Q: The target is histidyl-tRNA synthetase from Flavobacteriales, possibly a single domain of it: MTYRRLTKQQFEALHEDFGHFLASQSIDADQWAQMKEASPNLVERQLDAFSDLVWEEVLRKATFLDHFSEDGLFSFHAGQKSLRLIGVRATSAVDLSNSDGWAWLEVNWQDDQVNFYHAQKAYATNRSTELFSLIERGAVVSDGTYFWALEKILPQGKSLI

The starting minibinder is: EKPVIILIQIKKDKETGKLQYYVYIIDAETGEVLQRFLFGEEDFIKFMEKYNKLQKAKNADNPNEKDIKKALKDLKDFLKQFENFP

In silico complex, binder last:
């Protein structure tokens, strides 16, 4: 198994897609019911295989990831060949998942308590595996809103809004 | 060559009111501070432009060794006029 088994709730939400997955392997509902009783190891393999298929699609489509913490945000732009990080940390607890945290940052970004981080690297193994590792560490897929907000503050020095 | 993390602290100089950029180049594998620079805003922007140009050349679809060497040389030449601060 490459990634992680989907939760029961996720399987229930995707039950039609799972049925289509089984059908693509010539497994109908009656055969599936028989496997659940007679061949539990084969059932686990099918659940794992479907879970990896779903994860691969999620990871292929992902372009931005955000990792929020009690003291900041590390935001990632996942390009095809390279991963770019822009991060901010403050010694006072700041929650950048809400507007109050961003309002604080806009006033206090030049404070001694604020550190910015920038990094960029090529993927070491492959893109999907590295993005999955970030998600396992607490990052969530996002639309890039926070990444670009941090980029406006940092690289150009545009009065740092 | 080495993967690095750029740590940036932005502080307002109390006497001049101008922004100062404390920049630490950190080895991403060891966490060791490799270099330290103090930039004014204009020099920080120039530094970031040259660094980003190097990264763009290294990560291009068809990387060109001449483009990479040129961007690296431009960055190194820019940085020679600055010394590490303690």
């Amino acid at each position: 198994m490459t990634y992680r088994r989907l939760t029961k709730q996720q399987f229930e939400a995707l039950h039609e897609d799972f049925g289509h997955f089984l059908a693509s392997q010539s497994i109908d509902a009656d055969q599936w019911a028989q496997m659940k009783e007679a061949s539990p190891n084969l059932v686990e393999r099918q659940l794992d295989a479907f879970s990896d298929l779903v994860w691969e699609e999620v990871l292929r489509k992902a372009t931005f990831l955000d990792h929020f913490s009690e003291d900041g945000l590390f935001s990632f732009h996942a390009g095809q060949k390279s991963l770019r990080l822009i991060g901010v940390r403050a010694t006072s607890a700041v929650d950048l998942s809400n507007s109050d945290g961003w309002a604080w940052l806009e006033v206090n970004w030049q404070d001694d308590q604020v550190n910015f981080y920038h990094a960029q690297k090529a993927y070491a193994t492959n893109r999907s595996t590295e993005l999955f590792s970030l998600i396992e560490r607490g990052a969530v897929v996002s639309d890039g809103t926070y990444f670009w907000a941090l980029e406006k503050i940092l690289p150009q020095g545009k009065s740092l809004i | 060559e080495k993967p690095v993390i750029i740590l940036i602290q932005i502080k307002k100089d109390k006497e001049t009111g101008k922004l100062q950029y404390y920049v630490y180049i950190i080895d991403a594998e060891t966490g060791e501070v490799l270099q330290r620079f103090l930039f004014g805003e204009e020099d920080f922007i120039k530094f970031m432009e040259k660094y980003n140009k190097l990264q763009k050349a290294k990560n291009a679809d068809n990387p060109n060794e001449k483009d990479i060497k040129k961007a690296l040389k431009d960055l190194k030449d820019f940085l020679k006029q600055f010394e590490n601060f303690p």

A: All structures and binding effects discussed here come from prediction rather than measurement.

Q: Gln9, on the binder's first strand, hydrogen-bonds to target Asn115. True or false: the Gln9Asn design binds less tightly than the starting sequence.

A: False; it is predicted to bind more tightly, and it becomes the parent sequence. Asn9 keeps the bond to Asn115 and adds hydrogen bonds to the target backbone at Asp111 and Val114. The shorter side chain probably places its amide better for reaching that backbone. Elsewhere, binder Lys11 meets target Asp112, while binder Met48 and Asn52 reach target Gln156.

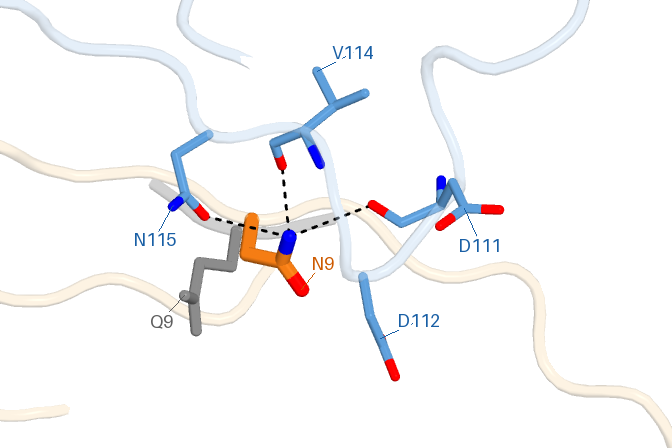
Gln9Asn, with the old side chain in gray, the new one in orange, and target Asp111, Asp112, Val114 and Asn115 in blue. The close-ups each come from a single predicted structure, whose polar contacts are dashed; only those that persist from model to model count as bonds in the text.

Q: On the same strand, Leu7 rests against target Asn115 and Tyr117. Could you help me understand how Leu7Arg affects recognition?

A: Predicted recognition improves, so Arg7 joins the parent sequence. It lies against the same residues, so its contacts alone don't explain the gain, though a long chain with a polar tip may suit this partly polar patch. Binder Ile10 gains a backbone hydrogen bond with target Asp111, while binder Asn9 and Asn52 lose their bonds to target Asn115 and Gln156, respectively.

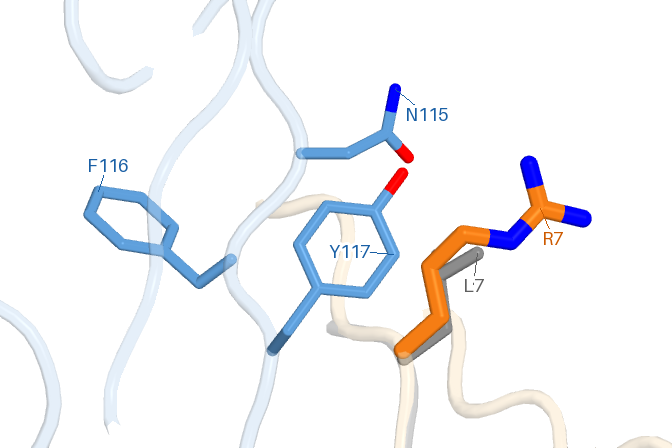
Leu7Arg beside target Asn115, Phe116 and Tyr117.

Q: Asp61, in a binder loop, only grazes target Lys81. Any binding benefit from Asp61Ser?

A: No benefit and no harm are predicted, and Asp61 stays. Serine's contact with Lys81 is just as faint, suggesting that the negative charge contributes little.

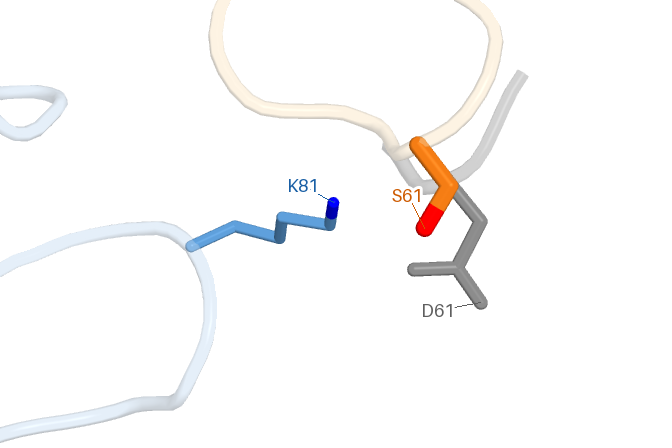
Asp61Ser near target Lys81.

Q: Phe44, on the binder's first helix, brushes target Leu154. Does Phe44Leu improve complementarity?

A: No, modelled binding is about the same, and the parent keeps Phe44. Leucine settles against target Pro155, but binder Ile8, Ile10 and Tyr51 lose contacts. The gain and losses may offset each other.

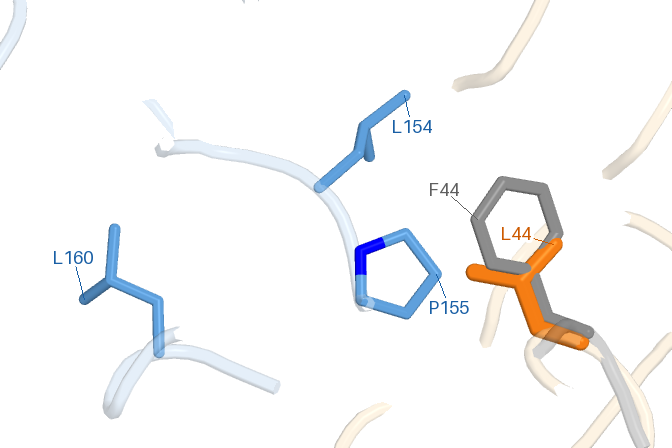
Phe44Leu with target Leu154, Pro155 and Leu160.

Q: Farther along that helix, Asn59 touches target Ser82. Explain what Asn59Phe does to binding.

A: It enhances predicted binding and is carried forward. The ring retains Ser82 and spreads across target Gln120, Lys121 and Ala122, probably covering strand surface that asparagine is too small to reach. Binder Asn9, Ile10 and Glu41 also pick up contacts, although the hydrogen bonds to target Asp111 disappear, as does binder Ile8's packing against target Phe116.

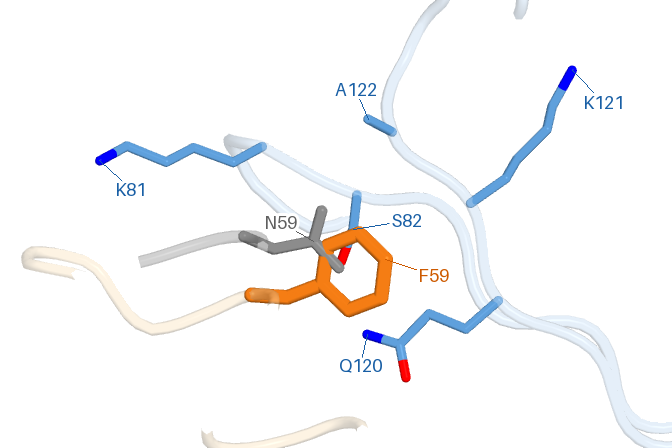
Asn59Phe among target Lys81, Ser82, Gln120, Lys121 and Ala122.

Q: Met48, also on the helix, lies against target His118 and Gln156. Does the Met48Phe design hold on as well as the parent?

A: Yes, about as well in the prediction, and Met48 remains. Phenylalanine keeps His118 and trades Gln156 for target Leu154, while binder Ile6 and Glu41 lose packing. The ring seems to rearrange contacts without a net gain.

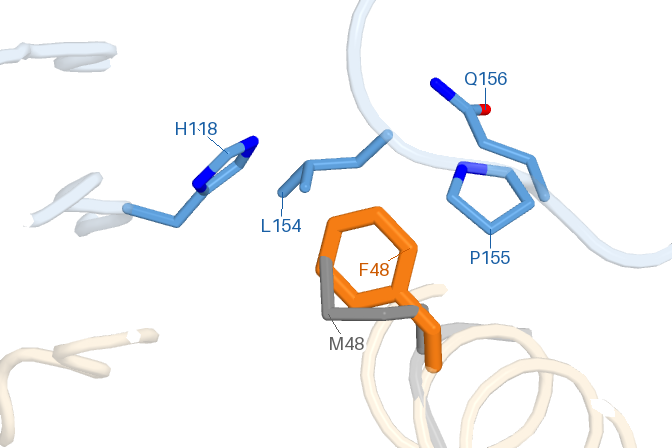
Met48Phe with target His118, Leu154, Pro155 and Gln156.

Q: Its neighbour Glu49 has no consistent contact with the target. True or false: Glu49Leu binds less tightly than the parent sequence.

A: False; computed binding is roughly equal, and the mutation is set aside. Leucine reaches target Gly157, while binder Leu19 loses touch with target Trp109. A glycine probably offers leucine little surface to bury.

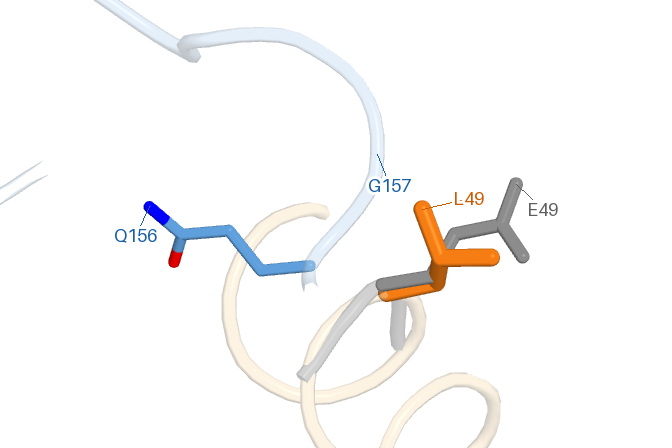
Glu49Leu near target Gln156 and Gly157.

Q: In the current parent, Arg7 hydrogen-bonds to target Asn115 and lies along both it and Tyr117. I wonder what Arg7Ala does to recognition.

A: Recognition is predicted to suffer, so Arg7 stays. Alanine still touches Tyr117 but loses Asn115 entirely. Leucine and arginine both span the pair, which suggests that reach matters here, with arginine's hydrogen bonding a possible extra advantage.

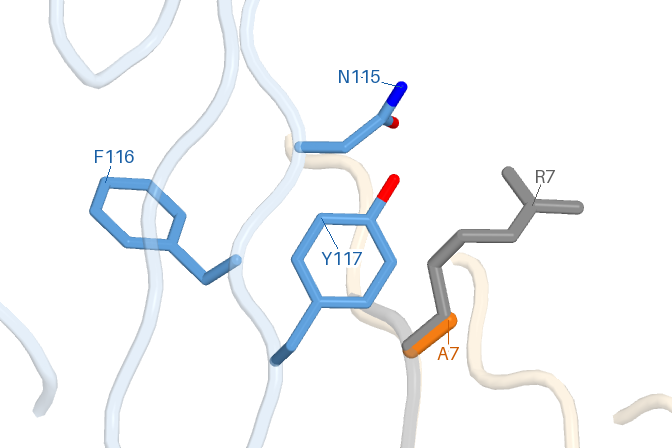
Arg7Ala opposite target Asn115, Phe116 and Tyr117.

Q: With Phe59 in place, binder Asp61 has a backbone hydrogen bond to target Lys81. Any benefit from Asp61Ser in this setting?

A: Neither benefit nor harm is expected, and the parent is unchanged. Ser61 makes the same bond, as is reasonable for an interaction that runs through the main chain.

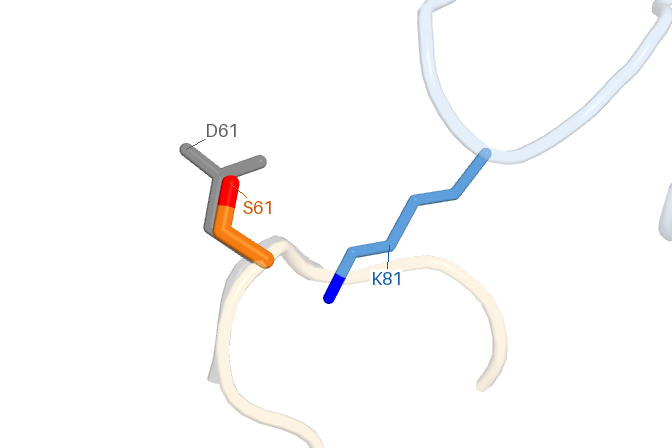
Asp61Ser alongside target Lys81.

Q: Lys11, on the binder's first strand, leans on target Asp112. Does Lys11Glu make the interface more complementary?

A: No, predicted binding is essentially unchanged, and Lys11 is retained. Glutamate puts a negative charge near Asp112, while binder Asn9 regains its bond to the backbone of target Asp111. That bond may compensate, or water may screen the repulsion.

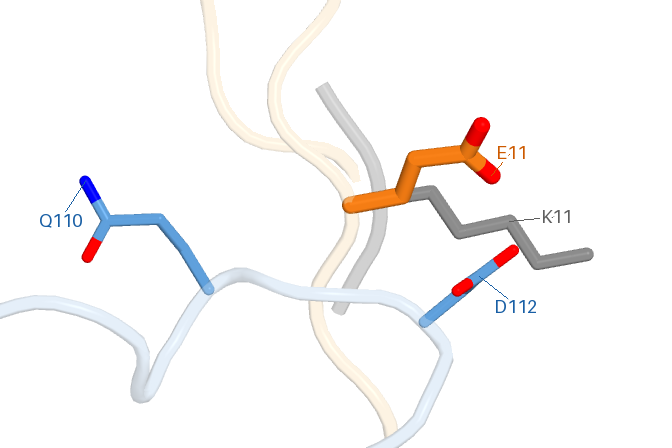
Lys11Glu with target Gln110 and Asp112.

Q: Back to binder Glu49, which lacks a steady partner on the target. Explain what Glu49Arg does.

A: It leaves modelled binding about where it is, so Glu49 stays. Arginine touches target Gly157, as leucine does. With acidic, hydrophobic and basic side chains faring alike, this position appears to matter little.

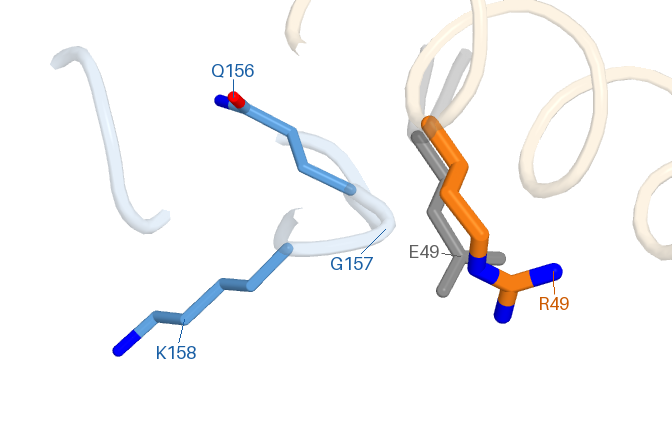
Glu49Arg near target Gln156, Gly157 and Lys158.

Q: Lys56, on the same binder helix, skims target Ile161. Does the Lys56Asp design still hold on as well?

A: Yes, it is expected to hold about as well, and it isn't adopted. Aspartate makes no lasting target contact, so the lysine's glancing touch is probably dispensable.

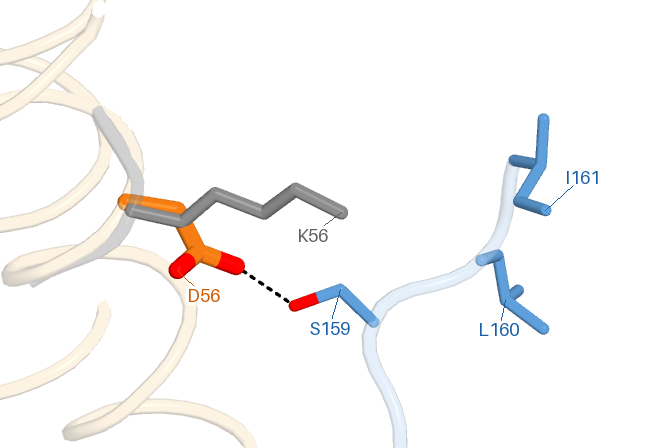
Lys56Asp with target Ser159, Leu160 and Ile161.

Q: Binder loop residue Ala60 has only marginal contact with target Lys81. True or false: Ala60Ser binds less tightly than the parent.

A: False; the two are predicted to bind similarly, and Ala60 remains. Serine hardly engages Lys81 either, its hydroxyl apparently finding no partner on the target. Binder Ile6 loses its packing against target His118 at no evident cost.

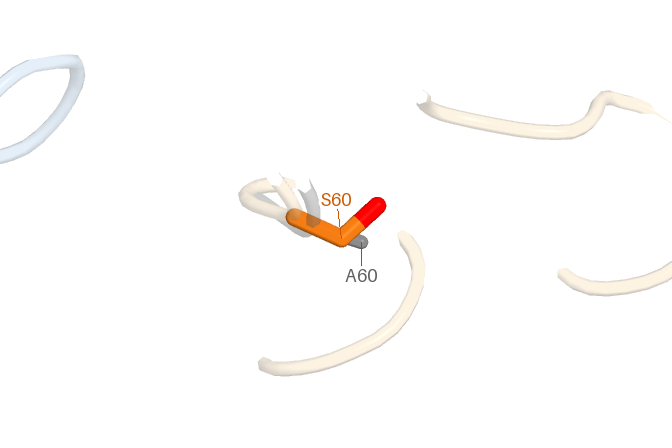
Ala60Ser, with no target residue close enough to be drawn.

Q: Binder Phe59 covers target Ser82, Gln120, Lys121 and Ala122. Can you help me understand the effect of Phe59Tyr on recognition?

A: Computed recognition looks essentially the same, so the parent keeps Phe59. Tyrosine covers the same patch and hydrogen-bonds to the backbone of Gln120, while binder Ile45 reaches target Gln156. The shared ring probably does the work, and the new bond may only replace one with water.

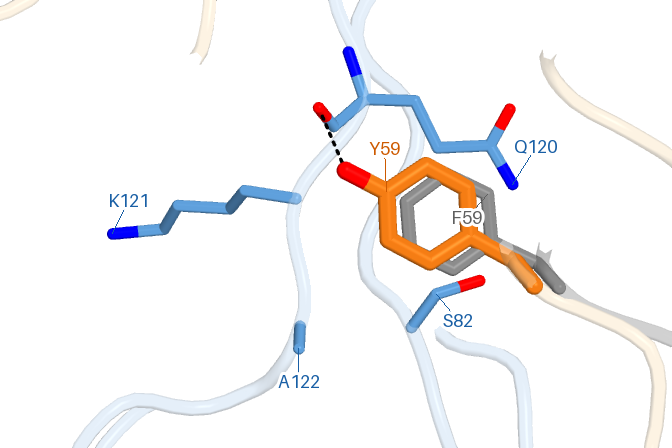
Phe59Tyr against target Ser82, Gln120, Lys121 and Ala122.

Q: Ile8, on the binder's first strand, pairs its backbone with target Phe116 and touches target Leu154. Any binding benefit from Ile8Trp?

A: None. It is a large predicted liability, and Ile8 stays. Tryptophan keeps the backbone bond and presses against target Phe116, Tyr117, His118 and Leu154, but the binder shifts position. Its Ile5 and Ile6 lose their packing against Tyr117 and His118, and its Arg7 loses the hydrogen bond to target Asn115. The indole is probably too bulky to fit without displacing the strand.

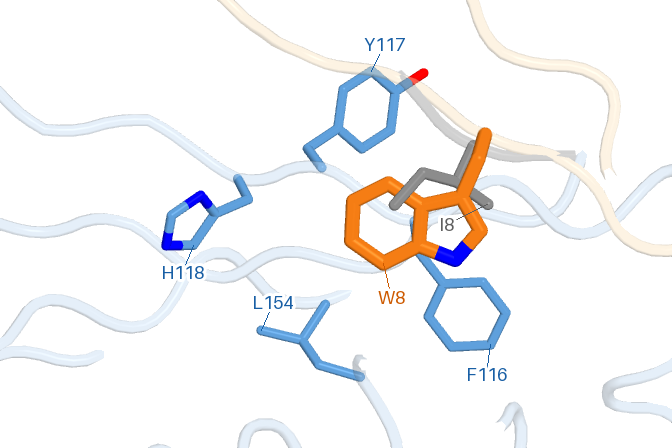
Ile8Trp among target Phe116, Tyr117, His118 and Leu154.

Q: Which design is best overall?

A: Gln9Asn+Leu7Arg+Asn59Phe, which is predicted to bind far better than the start and has a confidently modelled interface. Its sequence is: EKPVIIRINIKKDKETGKLQYYVYIIDAETGEVLQRFLFGEEDFIKFMEKYNKLQKAKFADNPNEKDIKKALKDLKDFLKQFENFP

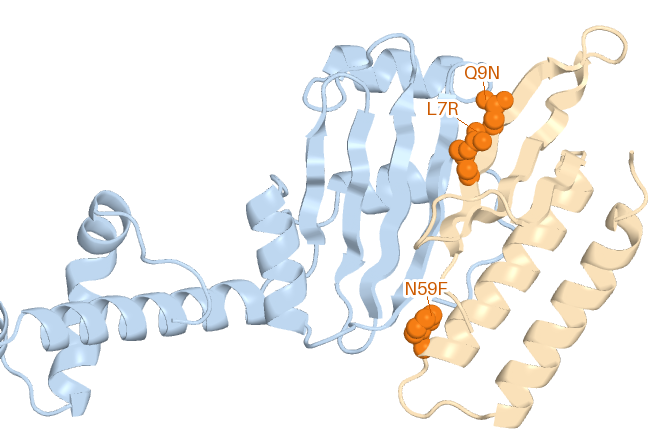
The whole final complex, with the target in pale blue, the binder in pale orange, and the mutated side chains Arg7, Asn9 and Phe59 as orange spheres.

Q: What does this target want from a binder?

A: The predictions favor a strand that pairs with the target's own, through backbone hydrogen bonds from binder Ile6 and Ile8 to target His118 and Phe116. Along it, they favor a long side chain with a polar tip at position 7, spanning target Asn115 and Tyr117, and a short amide at position 9 for the target backbone around Val114. On the helix, they favor an aromatic ring at position 59, either phenylalanine or tyrosine, over target Ser82 and Gln120 through Ala122.

Hydrophobic contacts fill out the modelled interface, with binder Ile10 and Leu19 at target Trp109, binder Phe44 at target Leu154 and Pro155, and binder Met48 at target His118. The mutations tried at binder positions 11, 44, 48, 49, 56, 60 and 61 make little predicted difference. The predictions argue against trimming position 7 to alanine and, most strongly, against putting tryptophan's bulk at position 8.